# Shaping a minibinder against an Enterococcus DUF3958 protein

The target is a DUF3958 domain-containing protein from Enterococcus.

Target sequence: MEKKQHRQQELEEQYDEEVQRIRQQQKKLNEQFIHFRRETGRLVEKVMHFTKNDSWNNRRFYQVMEQNNRVIRQAKNHYMQQLEEKARELTKHHQEELEKFQE

Starting binder: SLDEALLELIKQLKKIVEGGDNPSSVPPLLASGKEMVIIVLNLAVAVALMIKPRSKFSKEVKEEAKEAIELVREKYKDEKILKLADELEEIIK

Backbone model:
Amino acid sequence: MEKKQHRQQELEEQYDEEVQRIRQQQKKLNEQFIHFRRETGRLVEKVMHFTKNDSWNNRRFYQVMEQNNRVIRQAKNHYMQQLEEKARELTKHHQEELEKFQE
Amino acid sequence: SLDEALLELIKQLKKIVEGGDNPSSVPPLLASGKEMVIIVLNLAVAVALMIKPRSKFSKEVKEEAKEAIELVREKYKDEKILKLADELEEIIK
């Protein structure tokens, strides 16, 4: 009885640690996207400042700006979704392990 | 200037490509940095196209771009990235 309680507590502690690792990865990913968006945004604003009072051939630049907004948003969502799927798989495995102890 | 903006974009590109090998950088689950490289290369090409008909590229821009393109070609085999690197090289020549 007490050995099963210790093993169950160890599984819950291991699960909590693995979930926290995934949350740490999500935090780092978000920070990297924020940093990258700030750096590229500053450079984009610089380019727009230098071209706002002049007729420049900037068609490609505006097309790239719209494409880049889609690319970064889709990439962030894709990688966040992968981490969420990993967390769901981890939770499912943990529930299956707990069911083994109750038997 | 636009020349300075292009130089900053090229240096940002180099940081992204080299950052995957730097122990102090936090490697993202963006495992290759591919999307960031595409974004910065697209911007660099667009800015280079605005500069080319009006002025020459500085020696520093040419040298930095050549180095960045070599690093990109070594690290990435993605067809879209290689096409953008080729385009940037042709414009800055």
């Amino acid at each position: 009885m007490e050995k099963k309680q210790h093993r169950q507590q160890e599984l819950e502690e291991q699960y909590d640690e693995e979930v926290q690792r995934i949350r740490q990865q999500q935090k780092k990913l978000n920070e990297q996207f924020i940093h990258f968006r700030r750096e590229t945004g500053r450079l984009v604003e610089k380019v727009m400042h230098f071209t706002k009072n002049d007729s420049w051939n900037n068609r490609r630049f505006y097309q790239v700006m719209e494409q880049n907004n889609r690319v970064i948003r889709q990439a962030k969502n894709h990688y966040m979704q992968q981490l969420e799927e990993k967390a769901r798989e981890l939770t499912k495995h943990h529930q299956e392990e707990l069911e083994k102890f109750q038997e | 200037s636009l020349d300075e903006a292009l130089l900053e974009l090229i240096k940002q590109l180099k940081k992204i490509v080299e950052g995957g090998d730097n122990p102090s950088s936090v490697p993202p689950l963006l495992a290759s940095g591919k999307e960031m490289v595409i974004i910065v290369l697209n911007l660099a090409v667009a800015v280079a196209l605005m500069i080319k008909p009006r002025s020459k590229f500085s020696k520093e821009v040419k040298e930095e771009a050549k180095e960045a393109i070599e690093l990109v070609r070594e690290k990435y085999k993605d067809e879209k990235i290689l096409k953008l690197a080729d385009e940037l090289e042709e414009i800055i020549k």

All structures and effects described here are computed predictions and may not reflect real binding.

## The surface around target Phe36

In the Leu29Asn+Met36Leu+Ile39Val+Glu87Asp variant, the predicted interaction with the target is preserved. On the binder's second helix, Leu36 and Val39 keep their predecessors' packing on target Phe36, and Val39 adds a backbone hydrogen bond to target Asn68. The shorter Asp87 loses a salt bridge to target Arg60. The starting design remains the running best.

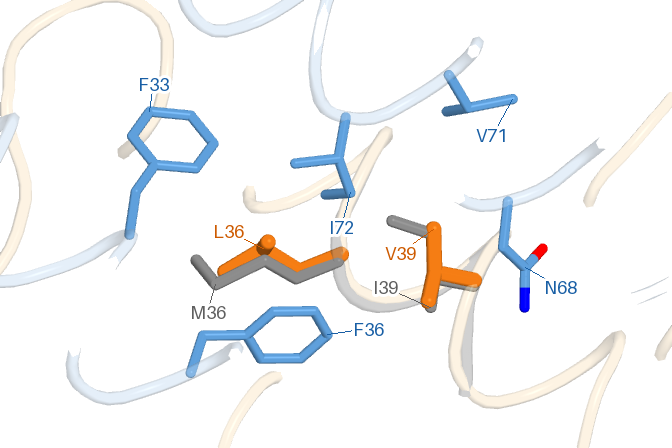
Ile39Val and Met36Leu near target Phe36 and Asn68, with old side chains gray, new ones orange and target residues blue. Here and below, any dashes link polar atoms that lie close in one sampled model; a bond that most other predictions lack is treated as absent in the text.

Should the binder carry Pro28Met+Val40Met, its affinity is expected to hold steady. Met40 rests on target Phe36 as valine does, and neither residue at binder position 28 makes a lasting contact.

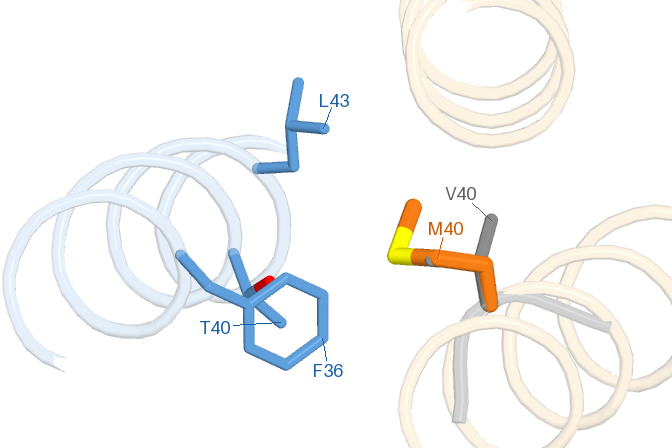
Val40Met beside target Phe36, Thr40 and Leu43.

The modelled affinity conferred by Ala5Gly+Glu35Met trails far behind that of the running best. Gly5 gives up packing on target Lys46, Met35 cannot make glutamate's hydrogen bond to target Tyr79, and the binder shifts. Glycine may also loosen the first helix.

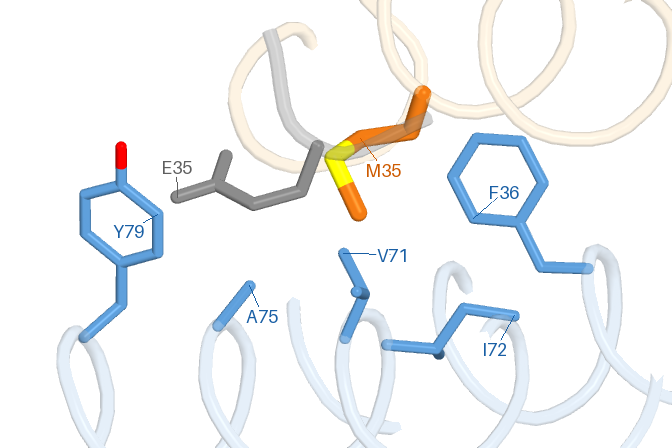
Glu35Met near target Val71, Ile72, Ala75 and Tyr79.

## Charged edges and the hydrophobic middle

The bottom line on Ser1Lys+Glu8Val+Met36Val+Glu87Ala is much poorer predicted binding. The swaps remove the binder carboxylates that pair with target Arg42, Lys46 and Arg60, and shorten the side chain facing target Phe36. No reliable placement emerges, so contacts cannot single out a cause.

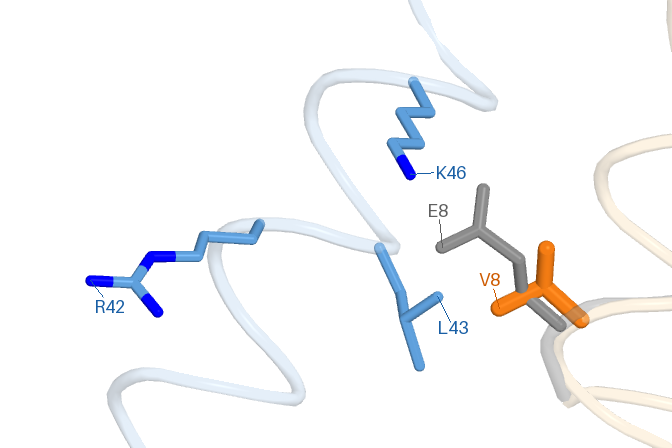
Glu8Val with target Arg42, Leu43 and Lys46.

Introduced into the running best, Leu2Met+Pro27Ala+Leu29Trp+Leu43Phe produces a large loss in computed binding. Binder Leu43 nestles among target Thr40, Val44, Phe61 and Val64, whereas Phe43 keeps only Thr40 and reaches Met65. Trp29 finds new partners, but the binder moves, suggesting that the bulky rings do not fit the original arrangement.

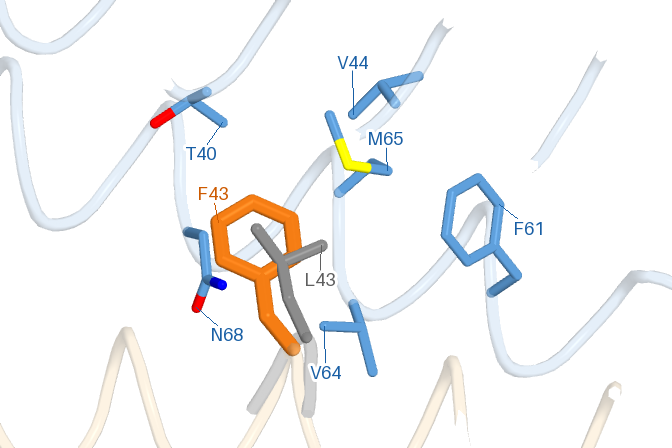
Leu43Phe among target Thr40, Val44, Phe61, Val64 and Met65.

In terms of binding, Gln12His+Pro28Glu presumably makes the binder superior to the running best. Where Gln12 only grazes the target, His12 packs on its Glu39 and Leu43 and hydrogen-bonds to its Thr40. Glu28 lies along target Tyr79 and Leu83 and forms a salt bridge with Lys86. Either swap could explain the gain, which comes despite binder Glu35 losing its contacts. Both are carried forward.

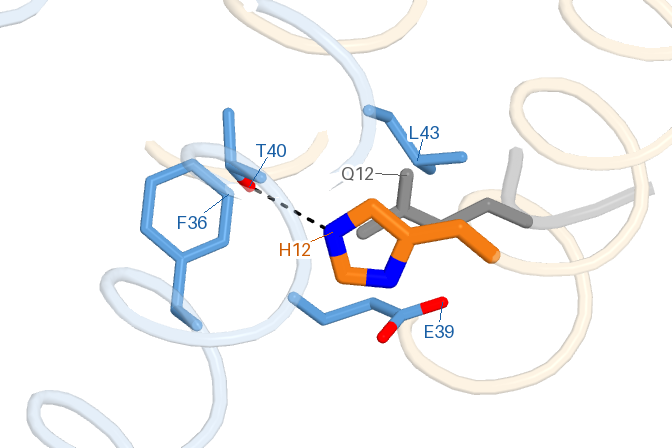
Gln12His facing target Phe36, Glu39, Thr40 and Leu43.

## The target loop and the flanking helices

In the Leu9Phe+Arg54Lys variant, the modelled interaction is unchanged. Phe9 keeps leucine's contact with target Leu43 and adds Val44, which binder Leu43 relinquishes. Lys54 trades a salt bridge with target Asp54 for a hydrogen bond to the Ser55 backbone and packing on Trp56, all in the same loop.

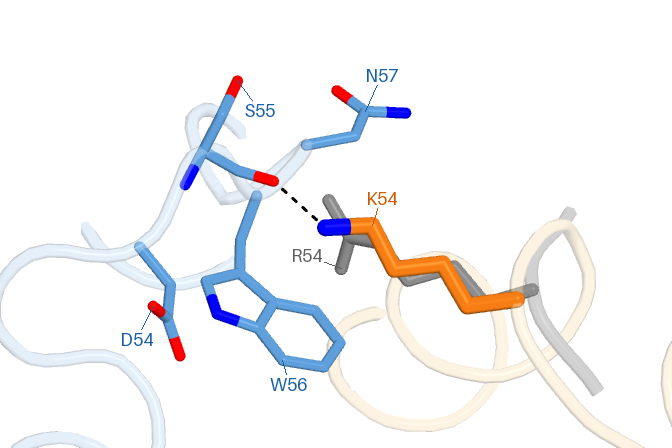
Arg54Lys beside target Asp54, Ser55 and Trp56.

Should the binder carry Ala31Tyr+Met36His, its predicted affinity falls sharply. Tyr31 loses alanine's contact with target Tyr79, His36 keeps target Phe36 but loses Gln32, and the binder is displaced. Crowding at 31 or a polar ring in a greasy site could be responsible.

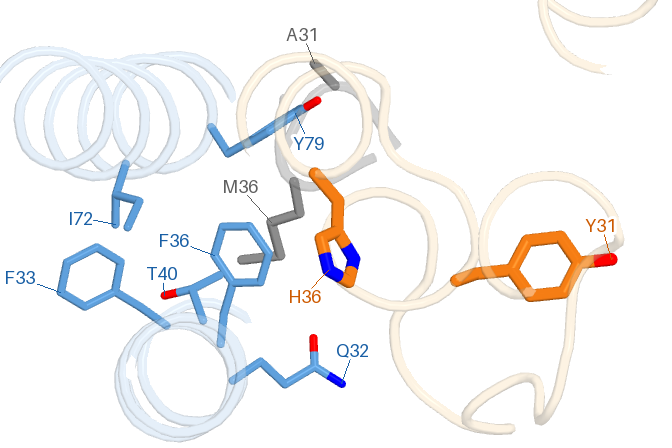
Met36His and Ala31Tyr near target Gln32, Phe36 and Tyr79.

The expected affinity conferred by Glu8Met+Gly33Ile+Asn42Gly+Arg54His about equals that of the running best. Met8 forfeits salt bridges to target Arg42 and Lys46 but still packs on Leu43 and escapes repulsion from Glu39. Gly42 loses a hydrogen bond to target Arg60, while Ile33 gains packing on target Gln32 and His54 holds the loop. These changes may offset one another.

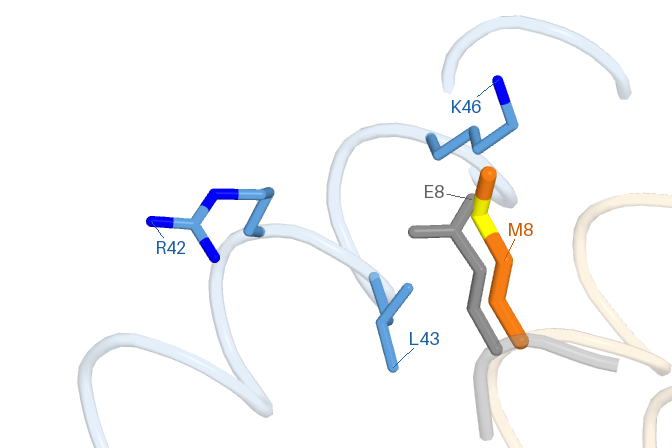
Glu8Met against target Arg42, Leu43 and Lys46.

## Along the binder's second helix

The bottom line on Leu29Met+Ser32Ala+Ile39Val+Ala46Ser is improved predicted binding. Met29 adds a backbone hydrogen bond to target Gln32. Ala32 gives up serine's contacts with target Gln32 and Tyr79 to pack on Phe33, a natural partner for a methyl group. Val39 again gains its bond to target Asn68, and Ser46 keeps alanine's neighbours. No swap can be credited alone, and all four join the running best.

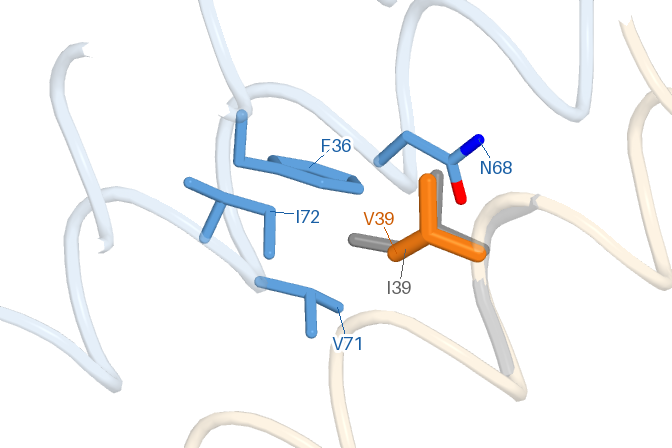
Ile39Val beside target Phe36, Asn68 and Ile72.

Introduced into the running best, Ala5Val+Glu35Ala+Leu49Lys+Arg54Lys produces no net change in computed binding. Val5 adds packing on target Phe50, perhaps compensating for Lys49, which replaces packing on target Arg60 with a nearby like charge. Binder Glu35 now hardly meets the target, so alanine has little to lose.

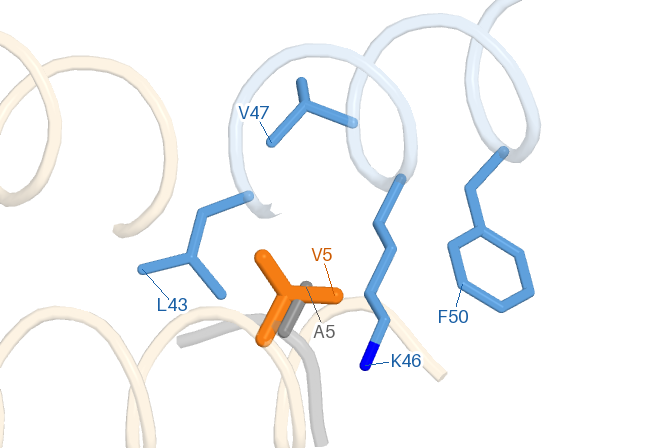
Ala5Val near target Lys46 and Phe50.

In terms of binding, His12Lys+Met29Gln+Gly33Thr+Val39Asn presumably leaves the binder on par with the running best. Lys12 loses the hydrogen bond to target Thr40 but pairs with Glu39. Thr33 hydrogen-bonds to target Gln32, and Asn39 keeps valine's packing while adding a bond to target Asn68. Polar groups seem acceptable here when they find partners.

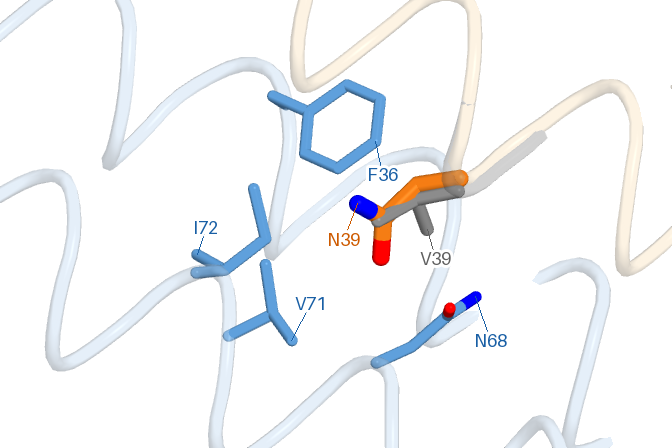
Val39Asn with target Phe36, Asn68 and Ile72.

## The first helix and its neighbours

In the Asp3Glu+Gly19Lys variant, the predicted interaction is preserved. Both positions lie in the binder's first helix, and neither engages the target before or after the swaps.

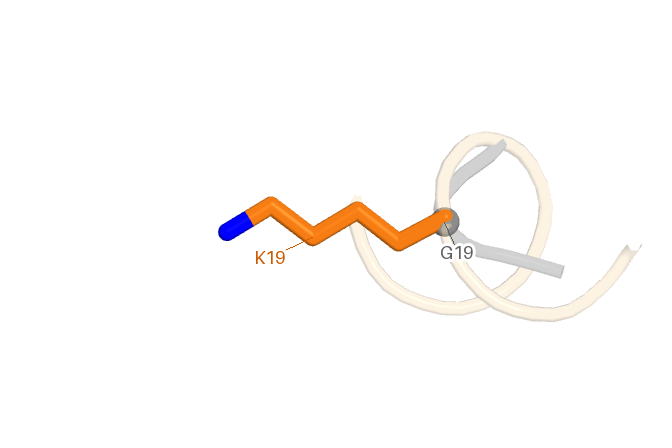
Gly19Lys, with no target residue close enough to draw.

Should the binder carry Leu2Phe+Ala32Lys+Arg54Leu+Leu84Gly, its affinity is expected to fall. Phe2 trades target Val47 and Trp56 for Phe50. Lys32 leaves target Phe33, and Leu54, lacking a polar side chain, lets go of the target loop. Gly84 may also weaken the binder's fourth helix.

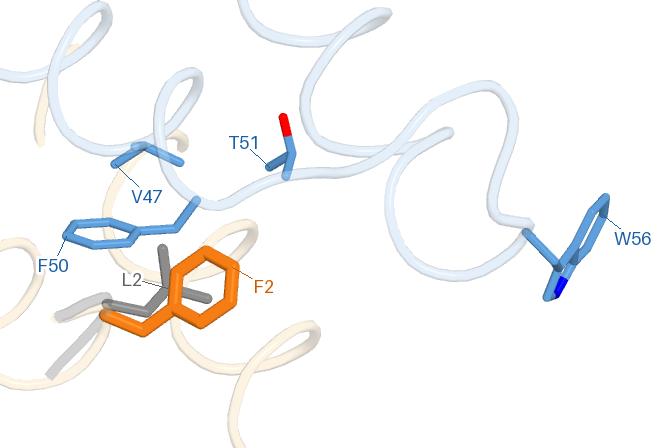
Leu2Phe among target Val47, Phe50, Thr51 and Trp56.

The modelled affinity conferred by Val40Ala+Arg54Lys matches that of the running best. Ala40 no longer reaches target Phe36, but several other binder residues cover that ring. Lys54 drops the salt bridge while retaining target Ser55 and Trp56.

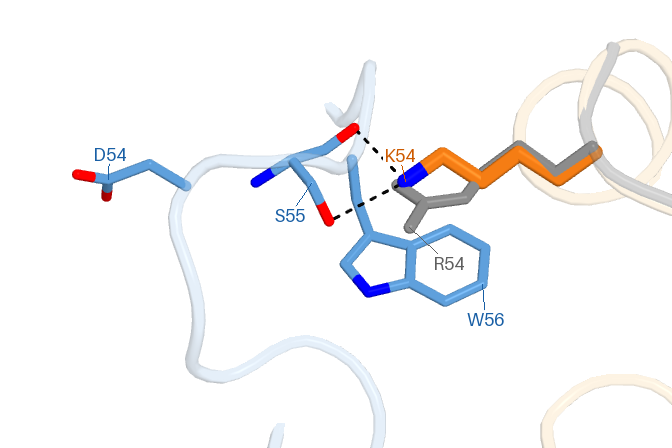
Arg54Lys next to target Asp54, Ser55 and Trp56.

The bottom line on His12Phe+Ala32Ser is poorer predicted binding. Phe12 still packs against target Phe36 and Glu39 but cannot hydrogen-bond to Thr40. Ser32 loses target Phe33, and binder Glu28 slips off target Tyr79 and Leu83. Either swap may contribute.

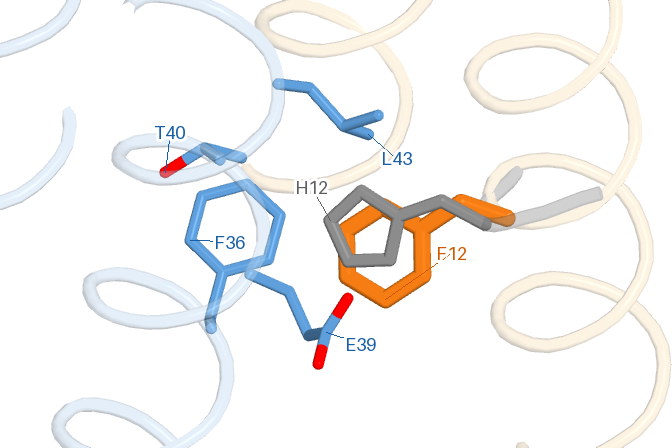
His12Phe facing target Phe36, Glu39 and Thr40.

Introduced into the running best, Leu2Ala+Glu8Asp+Leu9Ala+Glu87Lys makes no net difference to computed binding. Ala2 still touches target Trp56, Ala9 keeps target Leu43, and Asp8 retains the salt bridge to target Lys46. Lys87 turns attraction to target Arg60 into repulsion, suggesting that this pairing is dispensable.

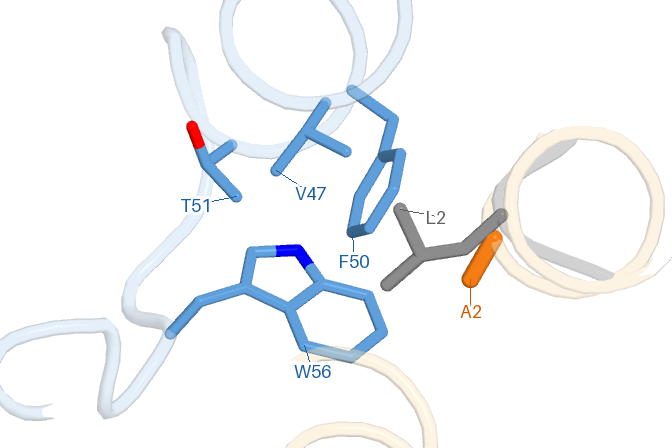
Leu2Ala near target Phe50 and Trp56.

In terms of binding, Ala32Ile+Arg54Asn presumably makes the binder inferior to the running best. The branched Ile32 leaves target Phe33 for Leu29, Lys76 and Tyr79, while Asn54 appears too short to hold the target loop. Their effects cannot be separated.

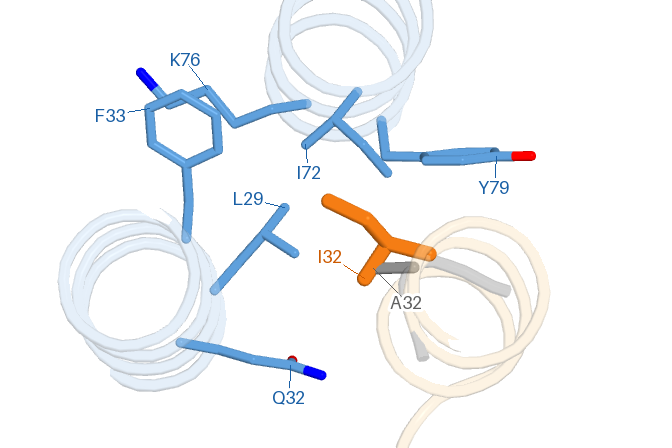
Ala32Ile among target Leu29, Phe33, Lys76 and Tyr79.

## What this target wants

The best design overall carries Gln12His+Pro28Glu+Leu29Met+Ser32Ala+Ile39Val+Ala46Ser and is predicted to bind better than the start, with a confidently modelled interface.

Final binder: SLDEALLELIKHLKKIVEGGDNPSSVPEMLAAGKEMVIVVLNLAVSVALMIKPRSKFSKEVKEEAKEAIELVREKYKDEKILKLADELEEIIK

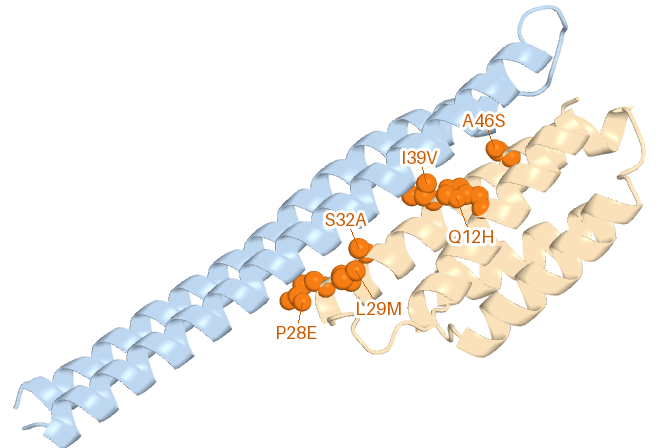
The final complex, with the target pale blue, the binder pale orange and changed side chains as orange spheres.

The predictions favor a hydrophobic middle, with binder Met36 and Val39 on target Phe36, and binder Leu43, Val47 and Met50 around target Phe61. They favor small residues at binder positions 31 and 32, especially Ala32 against target Phe33.

Around this core, they favor polar side chains with partners: histidine or lysine at binder position 12 for target Thr40 or Glu39, glutamate at 28 for target Lys86, and arginine, lysine or histidine at 54 for the target loop. Binder positions 2, 8, 9, 40 and 87 are more forgiving.

The swaps to avoid are inferred from combinations, so each is only a suspect: bulk at binder positions 31, 32 or 43, histidine or valine at 36, phenylalanine at 12, leucine or asparagine at 54, and helix-loosening glycine at 5 or 84.